M8 is the residue to watch on this target: a long, flexible, greasy methionine on a helix crowded with charged lysines, arginines and glutamates. The target is the large ribosomal subunit protein uL29 from an unclassified Candidatus Omnitrophota, and the binder is a nanobody, a single antibody domain that reaches out with three loops, CDR1 to CDR3. Both chains are numbered sequentially along the sequences shown.

Everything here is computed, not measured: the structures are predictions, and each change in binding reflects how a structure prediction model rates that variant's interface.

Target, uL29: MKAHQLRMLSKEELRNRLRELKKEIMELNFQKKTAKVEKPHLFKEKRREVARILTILKEKENEKD

Starting nanobody: QVQLQESGGGLVQAGGSLRLSCAASERPVDDFTMGWFRQAPGREREFLAQIRPRSDRTYYAESVKDRTTISRDNAKNTVYLEMNNLNADDTGIYFCAALDIKYGNPGLAELYWGQGTQVTVSS

Structure prediction before any mutation:
Amino acid sequence: MKAHQLRMLSKEELRNRLRELKKEIMELNFQKKTAKVEKPHLFKEKRREVARILTILKEKENEKD
Amino acid sequence: QVQLQESGGGLVQAGGSLRLSCAASERPVDDFTMGWFRQAPGREREFLAQIRPRSDRTYYAESVKDRTTISRDNAKNTVYLEMNNLNADDTGIYFCAALDIKYGNPGLAELYWGQGTQVTVSS
Repeated sequence: MKAHQLRMLSKEELRNRLRELKKEIMELNFQKKTAKVEKPHLFKEKRREVARILTILKEKENEKD
Repeated sequence: QVQLQESGGGLVQAGGSLRLSCAASERPVDDFTMGWFRQAPGREREFLAQIRPRSDRTYYAESVKDRTTISRDNAKNTVYLEMNNLNADDTGIYFCAALDIKYGNPGLAELYWGQGTQVTVSS
């Protein structure tokens, strides 16, 4: 997701997206260990999105749920 | 589908206030997380404020939260941005945005933009 969309999400929606991304990253890591790496750029992009979400969650720390 | 049209931009004196409107058509604004962004020349779009669907919950960027208010009028199907104590750094194009999070799933989210309205702050 792009940063503009992420900033429009609630904390709960961000946590759900984070959970999904962690699963996708684990799947890509498994592919690397089995020498099935076809799209290494996707791994980097997903890690960048995780970092953006964690930053935004920190900013929203005082937001009411 | 939702169509958004911003209005209320123009020339404003430093220290003054802006009041922007974002009229929506085809779907209620209450169906979306509605937000405001702005873009100064040569910079990326900056998030300013959002208001949640079916709720009065709002969230503001830290840099503007002390002088900014977002609000919604469902009867007019319109979202507003008020910002006080303007300065030259507030000059830019202001965009309304609507985020549709289908079935509560961020992975299915769609973001719609208005055309933008120019705000210019002069001394």

The model has no trustworthy placement for this starting binder, so its contacts can't be read. Each candidate below is compared with the running best, which at first is the starting binder itself.

### R57->K / T58->Y / P106->L

In the computational model, does R57->K/T58->Y/P106->L tighten or loosen the complex with the target? It loosens the complex. R57 and T58 sit in CDR2, P106 in CDR3. The lysine keeps the positive charge, the tyrosine adds an aromatic ring, and the leucine replaces a rigid proline with a flexible greasy chain. Neither version is placed reliably, so contacts can't explain the drop or divide the blame. The starting binder stays the running best.

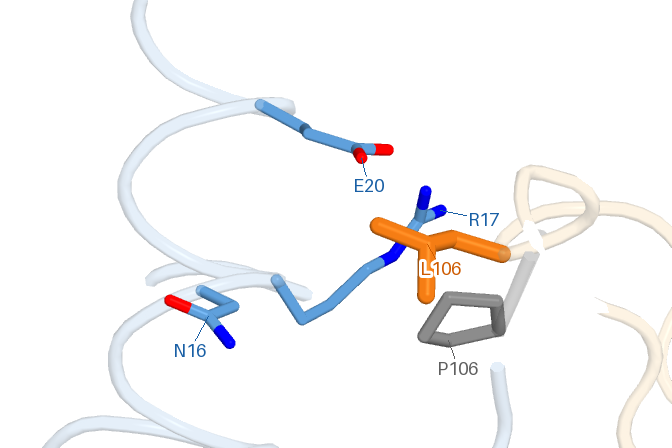
P106->L near target residues N16, R17 and E20, with the old side chain in gray, the new one in orange and the target in blue. In every panel, a dashed line is a polar contact in that particular model; the description keeps to bonds found in a majority of the models.

### A97->Y / L99->F / I101->L

Weaker or stronger: the binder with A97->Y/L99->F/I101->L? Weaker, by the model's estimate. All three swaps fall in CDR3. Two bring in aromatic rings, and the third merely reshapes a greasy side chain. With no dependable pose before or after, the cause stays open, and the running best doesn't change.

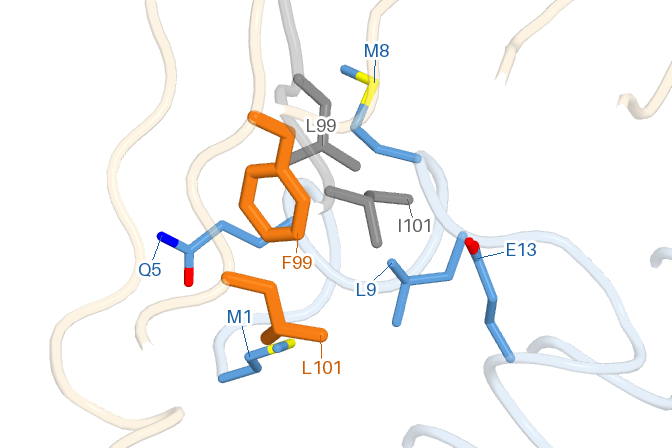
L99->F and I101->L near target residues M1, Q5, M8, L9 and E13.

### L99->Y

Real talk, is L99->Y bad news for binding? Yes, predicted binding suffers. This CDR3 swap trades a purely greasy leucine for a larger aromatic ring carrying a polar hydroxyl. Whether size or polarity matters can't be told, because neither binder has a reliable placement. L99 stays.

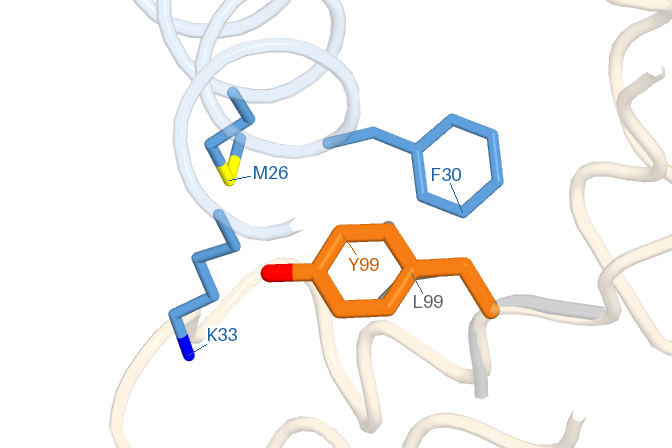
L99->Y near target residues M26, F30 and K33, with the old binder laid onto the new pose.

### Y59->E

What's the effect of Y59->E on binding to the target? Negative, says the prediction. Y59 lies in CDR2. The swap removes an aromatic ring and puts a negative charge in its place, a big change of character. Still, there are no trustworthy contacts on either side of the comparison to show what that charge meets. Y59 stays.

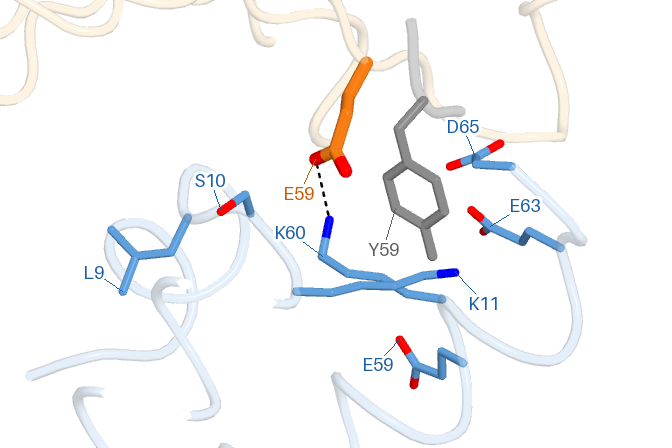
Y59->E near target residues L9, S10, K11, E59, K60, E63 and D65.

### L99->F

Predict the outcome of L99->F on complex formation with the target. Complex formation is predicted to be disfavoured. Here phenylalanine goes into CDR3 alone, greasy like leucine but flatter and bulkier. So a ring without a hydroxyl also ranks below leucine, though no confident pose shows why. The running best keeps L99.

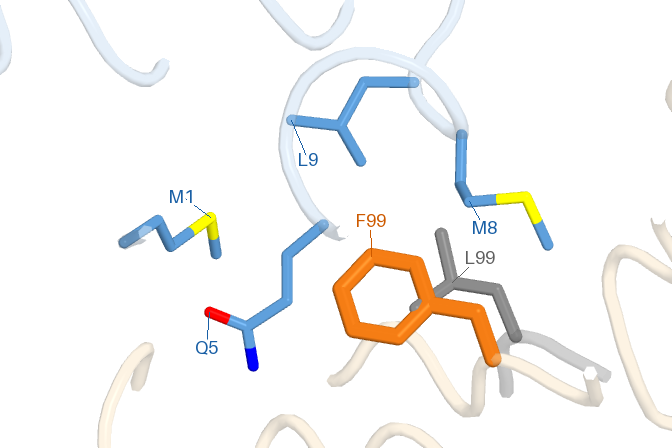
L99->F near target residues M1, Q5, M8 and L9.

### L99->A

In the computational model, does L99->A tighten or loosen the complex? It loosens it. Alanine trims the CDR3 leucine to a stub, leaving far less greasy surface. Larger and smaller replacements have now both ranked worse at this position, but without a reliable pose the contacts can't say what leucine does there. It remains in place.

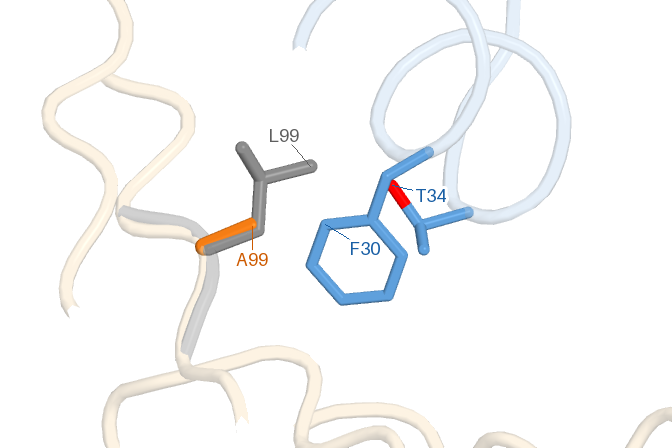
L99->A near target residues F30 and T34, with the old binder laid onto the new pose.

### D100->E / P106->V / G107->A

Weaker or stronger: the binder with D100->E/P106->V/G107->A? Stronger, in the model's view. All three positions are in CDR3, and the complex now has a pose that can be read. V106 rests against the target's L9, E13 and R17, while E100 and A107 make no lasting contact. Valine's compact greasy side chain plausibly suits L9, but the three swaps arrive together, so none can claim the gain. All three are carried forward into a new running best.

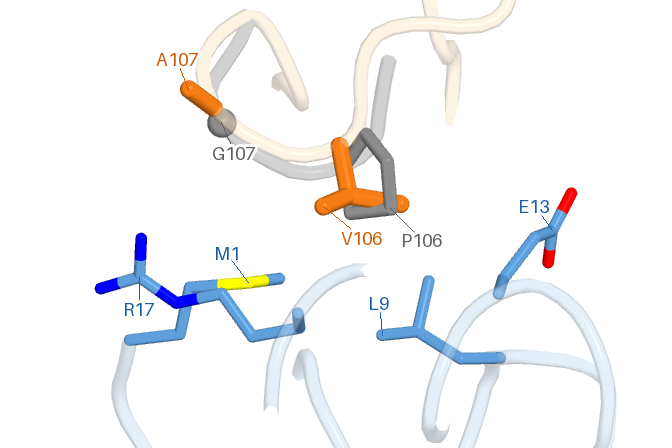
P106->V and G107->A near target residues M1, L9, E13 and R17.

### R52->N

Real talk, is R52->N bad news for binding? Yes, predicted binding suffers badly. In the running best, the side chain of R52, in CDR2, hydrogen-bonds to the backbone of the target's M8, lies against S10 and forms a salt bridge with E13. With N52 the confident pose is gone. A likely reason is that asparagine has no charge to pair with E13. R52 stays.

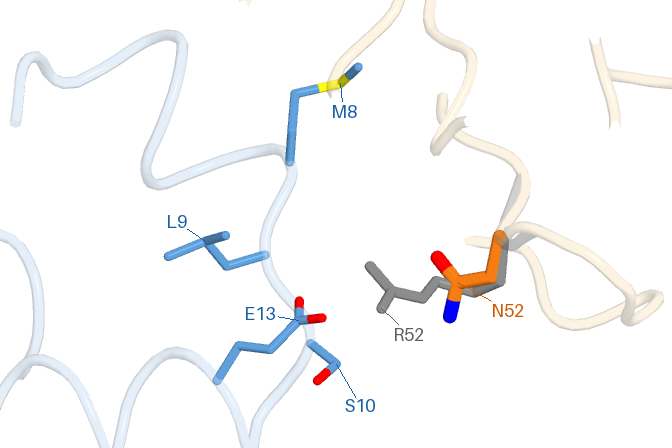
R52->N near target residues M8, L9, S10 and E13, with the variant laid onto the earlier design's pose.

### G35->P

What's the effect of G35->P on binding? Negative, and strongly so in the prediction. G35, in CDR1, only grazes the target's M8, so lost contact is a poor explanation for so large a fall. Proline is far more rigid than glycine, and it may disturb the binder's own fold. No reliable pose remains to check that idea. G35 is kept.

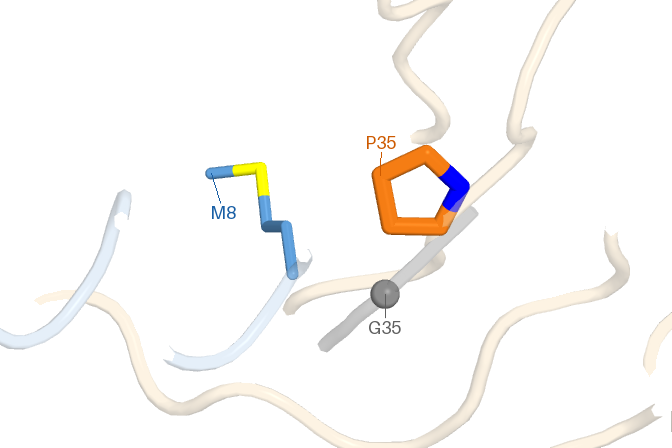
G35->P near target residue M8.

### L111->D

Predict the outcome of L111->D on complex formation. It is predicted to leave complex formation about where it was. In CDR3, L111 leans on the target's H4, Q5 and M8. D111 keeps only Q5, adding a hydrogen bond to it, while the binder's A97 picks up contact with M8. The new polar contact may offset the lost greasy ones. With no clear gain, L111 stays in the running best.

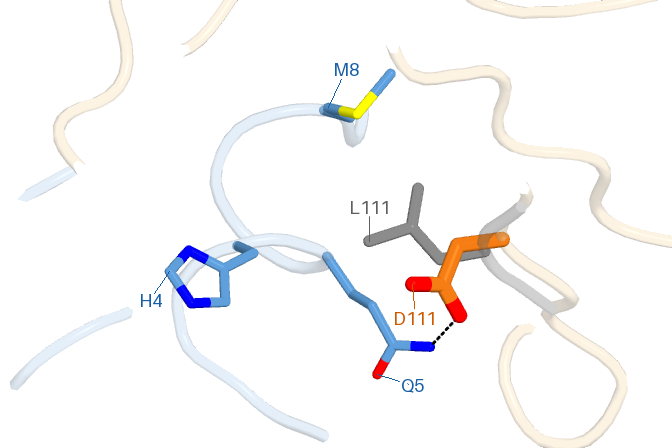
L111->D near target residues H4, Q5 and M8.

### R52->L

In the computational model, does R52->L tighten or loosen the complex? It loosens it, by a wide margin. The CDR2 arginine again gives up its hydrogen bond to M8's backbone, its contact with S10 and its salt bridge to E13, and again no confident pose survives. Leucine is greasy where asparagine is polar, yet both fail to keep the pose; what they share is the missing positive charge. R52 stays.

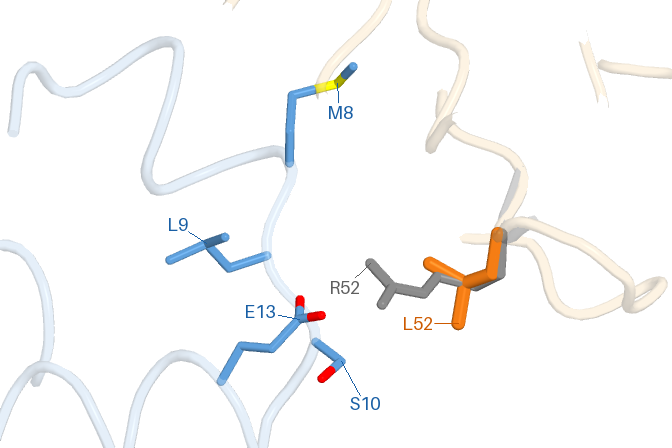
R52->L near target residues M8, L9, S10 and E13, with the variant laid onto the earlier design's pose.

### G35->R / L99->I / I101->R

Weaker or stronger: the binder with G35->R/L99->I/I101->R? Much weaker, by prediction. Beforehand, G35 in CDR1 grazes M8, while in CDR3 L99 sits against M8 and I101 against L9 and E13. Afterwards no pose is dependable. Swapping greasy I101 for a charged arginine could cost contact with L9, but the bulky charge at G35 could matter as much, and the trio can't be untangled. None is carried forward.

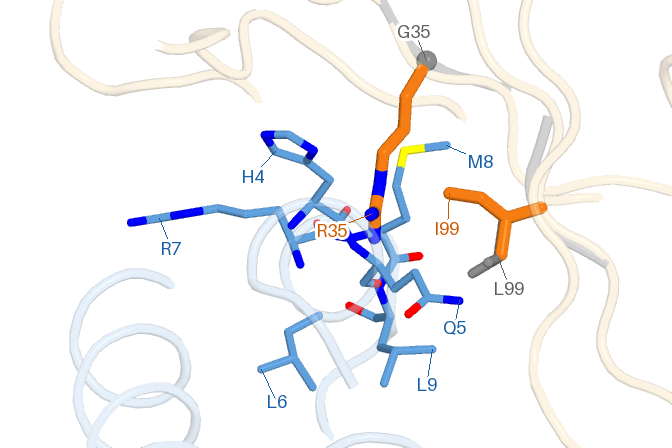
G35->R and L99->I near target residues H4, Q5, L6, R7, M8 and L9, with the variant laid onto the earlier design's pose.

### N105->I

Real talk, is N105->I bad news for binding? No, good news: predicted binding rises. Position 105, in CDR3, makes no lasting contact with the target either as polar asparagine or as greasy isoleucine. The contacts therefore leave the gain unexplained. I105 joins the running best.

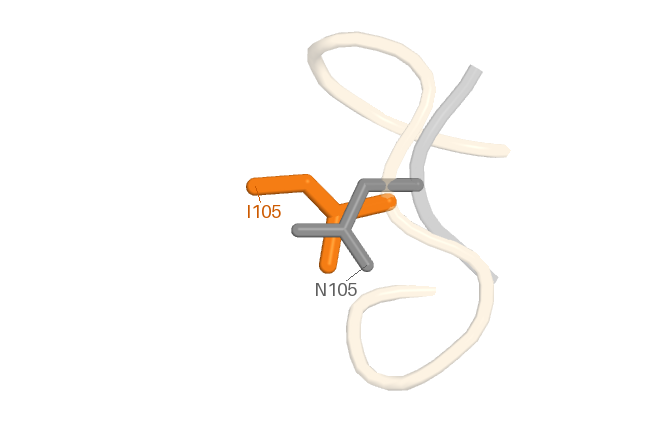
N105->I, with no target residue close enough to be drawn.

### L111->F

What's the effect of L111->F on binding? Positive, and by a large predicted margin. In CDR3, L111 touches the target's H4, Q5 and M8; F111 touches M1, Q5 and M8. Around it, the binder's F47 reaches H4, Q50 hydrogen-bonds to M8's backbone and R57 meets K64. There are losses too: V106 leaves M1, A109 gives up a backbone hydrogen bond to Q5, and W113 leaves H4. The broad aromatic ring probably offers the two methionines more greasy surface. F111 is carried forward.

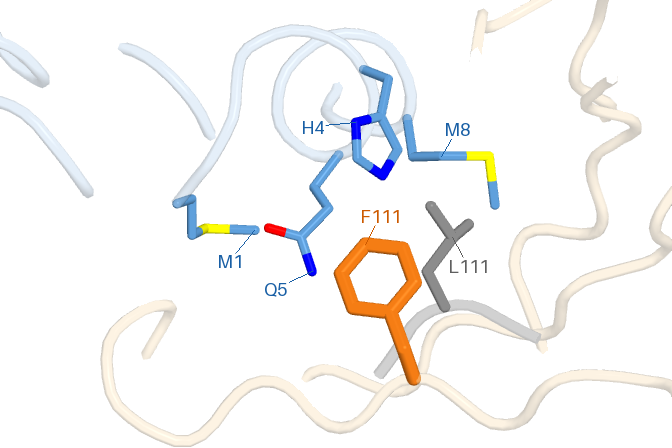
L111->F near target residues M1, H4, Q5 and M8.

### M34->V

Predict the outcome of M34->V on complex formation. Complex formation is predicted to be essentially unaffected. Position 34, in CDR1, has only a glancing contact with the target's M8, and it stays that way with the shorter valine. W113 regains H4, with no visible benefit. M34 stays.

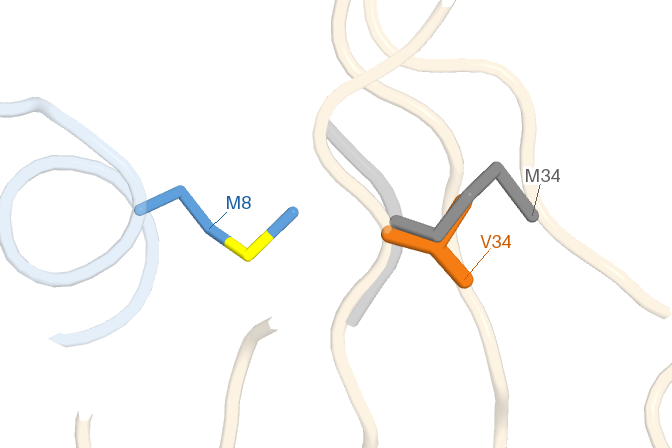
M34->V near target residue M8.

### D30->R

In the computational model, does D30->R tighten or loosen the complex? Neither; the modelled complex is about as good as before. The swap flips a charge in CDR1 from negative to positive, but neither side chain holds any contact with the target, which fits the flat result. D30 stays.

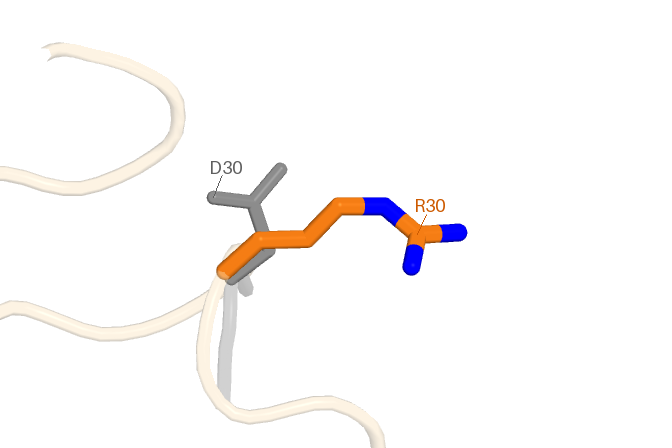
D30->R, with no target residue close enough to be drawn.

### G104->P / A107->W / F111->I

Weaker or stronger: the binder with G104->P/A107->W/F111->I? Far weaker, the model predicts. All three are in CDR3. Before the swaps, G104 skims N16 and E20, A107 gives E20 a backbone hydrogen bond, and F111 covers M1, Q5 and M8. Afterwards the confident pose is lost. Losing the aromatic ring may contribute, but rigid proline and bulky tryptophan arrive with it, so the blame is shared. The running best stands.

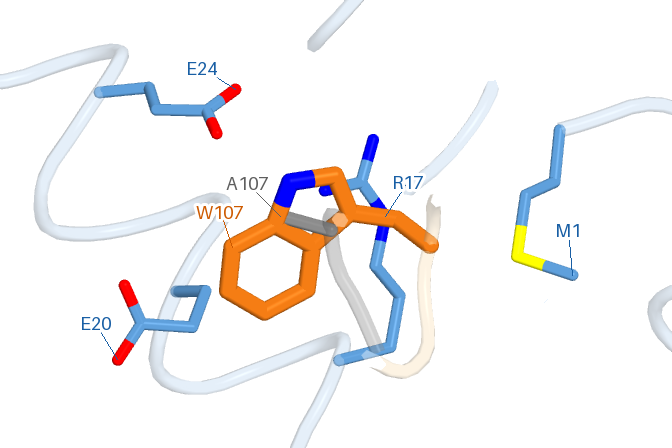
A107->W near target residues M1, R17, E20 and E24.

### E100->D / I105->N / F111->L

Real talk, is E100->D/I105->N/F111->L bad news for binding? Yes, predicted binding suffers heavily. These CDR3 swaps restore three earlier residues. L111 holds H4 and Q5 but not M1 or M8, N105 loses a faint touch on E20, and D100, like E100, has no lasting contact. Elsewhere, R45 leaves H4, F47 leaves H4 and M8, and the binder's E62 comes near the target's E63, where like charges should repel. L99 gains Q5 and V106 gains M1, without rescuing the result. The smaller, non-aromatic leucine probably accounts for part of the fall, though three swaps move together. None is adopted.

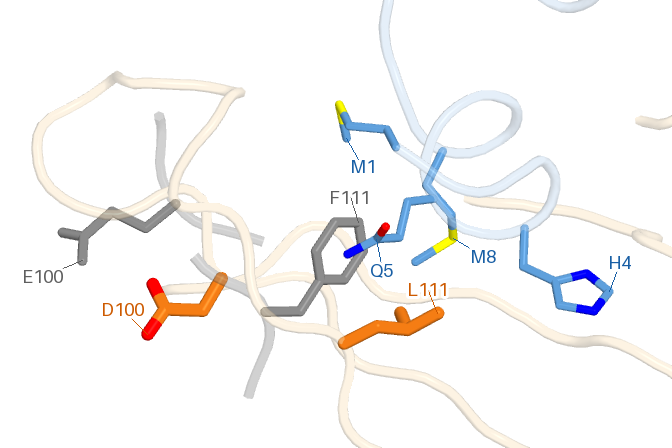
F111->L and E100->D near target residues M1, H4, Q5 and M8.

### What this target wants

The overall best is the binder carrying D100->E, N105->I, P106->V, G107->A and L111->F, predicted to be far better than the start and placed with confidence.

Final nanobody: QVQLQESGGGLVQAGGSLRLSCAASERPVDDFTMGWFRQAPGREREFLAQIRPRSDRTYYAESVKDRTTISRDNAKNTVYLEMNNLNADDTGIYFCAALEIKYGIVALAEFYWGQGTQVTVSS

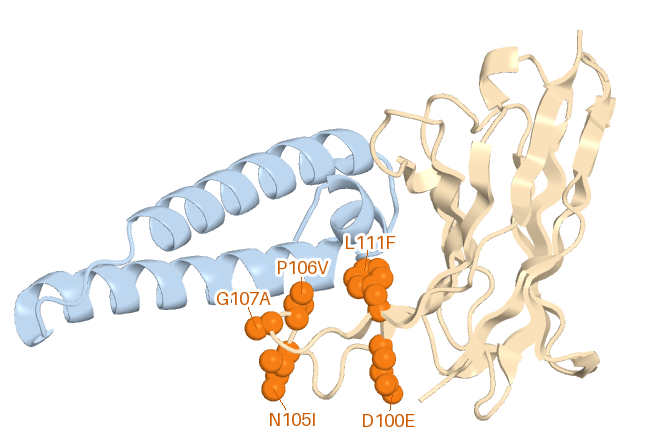
The whole final complex, with the target pale blue, the binder pale orange and the side chains that differ from the start shown as orange spheres.

The predictions favor a greasy, partly aromatic surface around the target's M8, supplied by F37, F47, L99 and F111, with T33 alongside. At 111, phenylalanine beats leucine when swapped alone, and aspartate only matches leucine. At 99, tyrosine, phenylalanine and alanine each rank below leucine, though those comparisons lack a reliable pose.

Beside that patch, position 52 wants arginine, which reaches M8's backbone and pairs with E13; neither asparagine nor leucine substitutes. V106 suits the stretch along L9, E13 and R17, and the backbones of V106 and A107 both hydrogen-bond to E20. Valine's own share of the credit is untested, as is the need for a small residue at 107. At the far edge, Y59 lies against K60 and E63, and R57 covers K64 while its side chain bonds to the backbones of K64 and D65.

What to avoid: proline at 35, loss of the charge at 52, and loss of the ring at 111. Positions 30 and 34 look tolerant of the one swap tried at each. I105 helps for reasons the contacts don't show, a reminder that these lessons are predictions awaiting an experiment.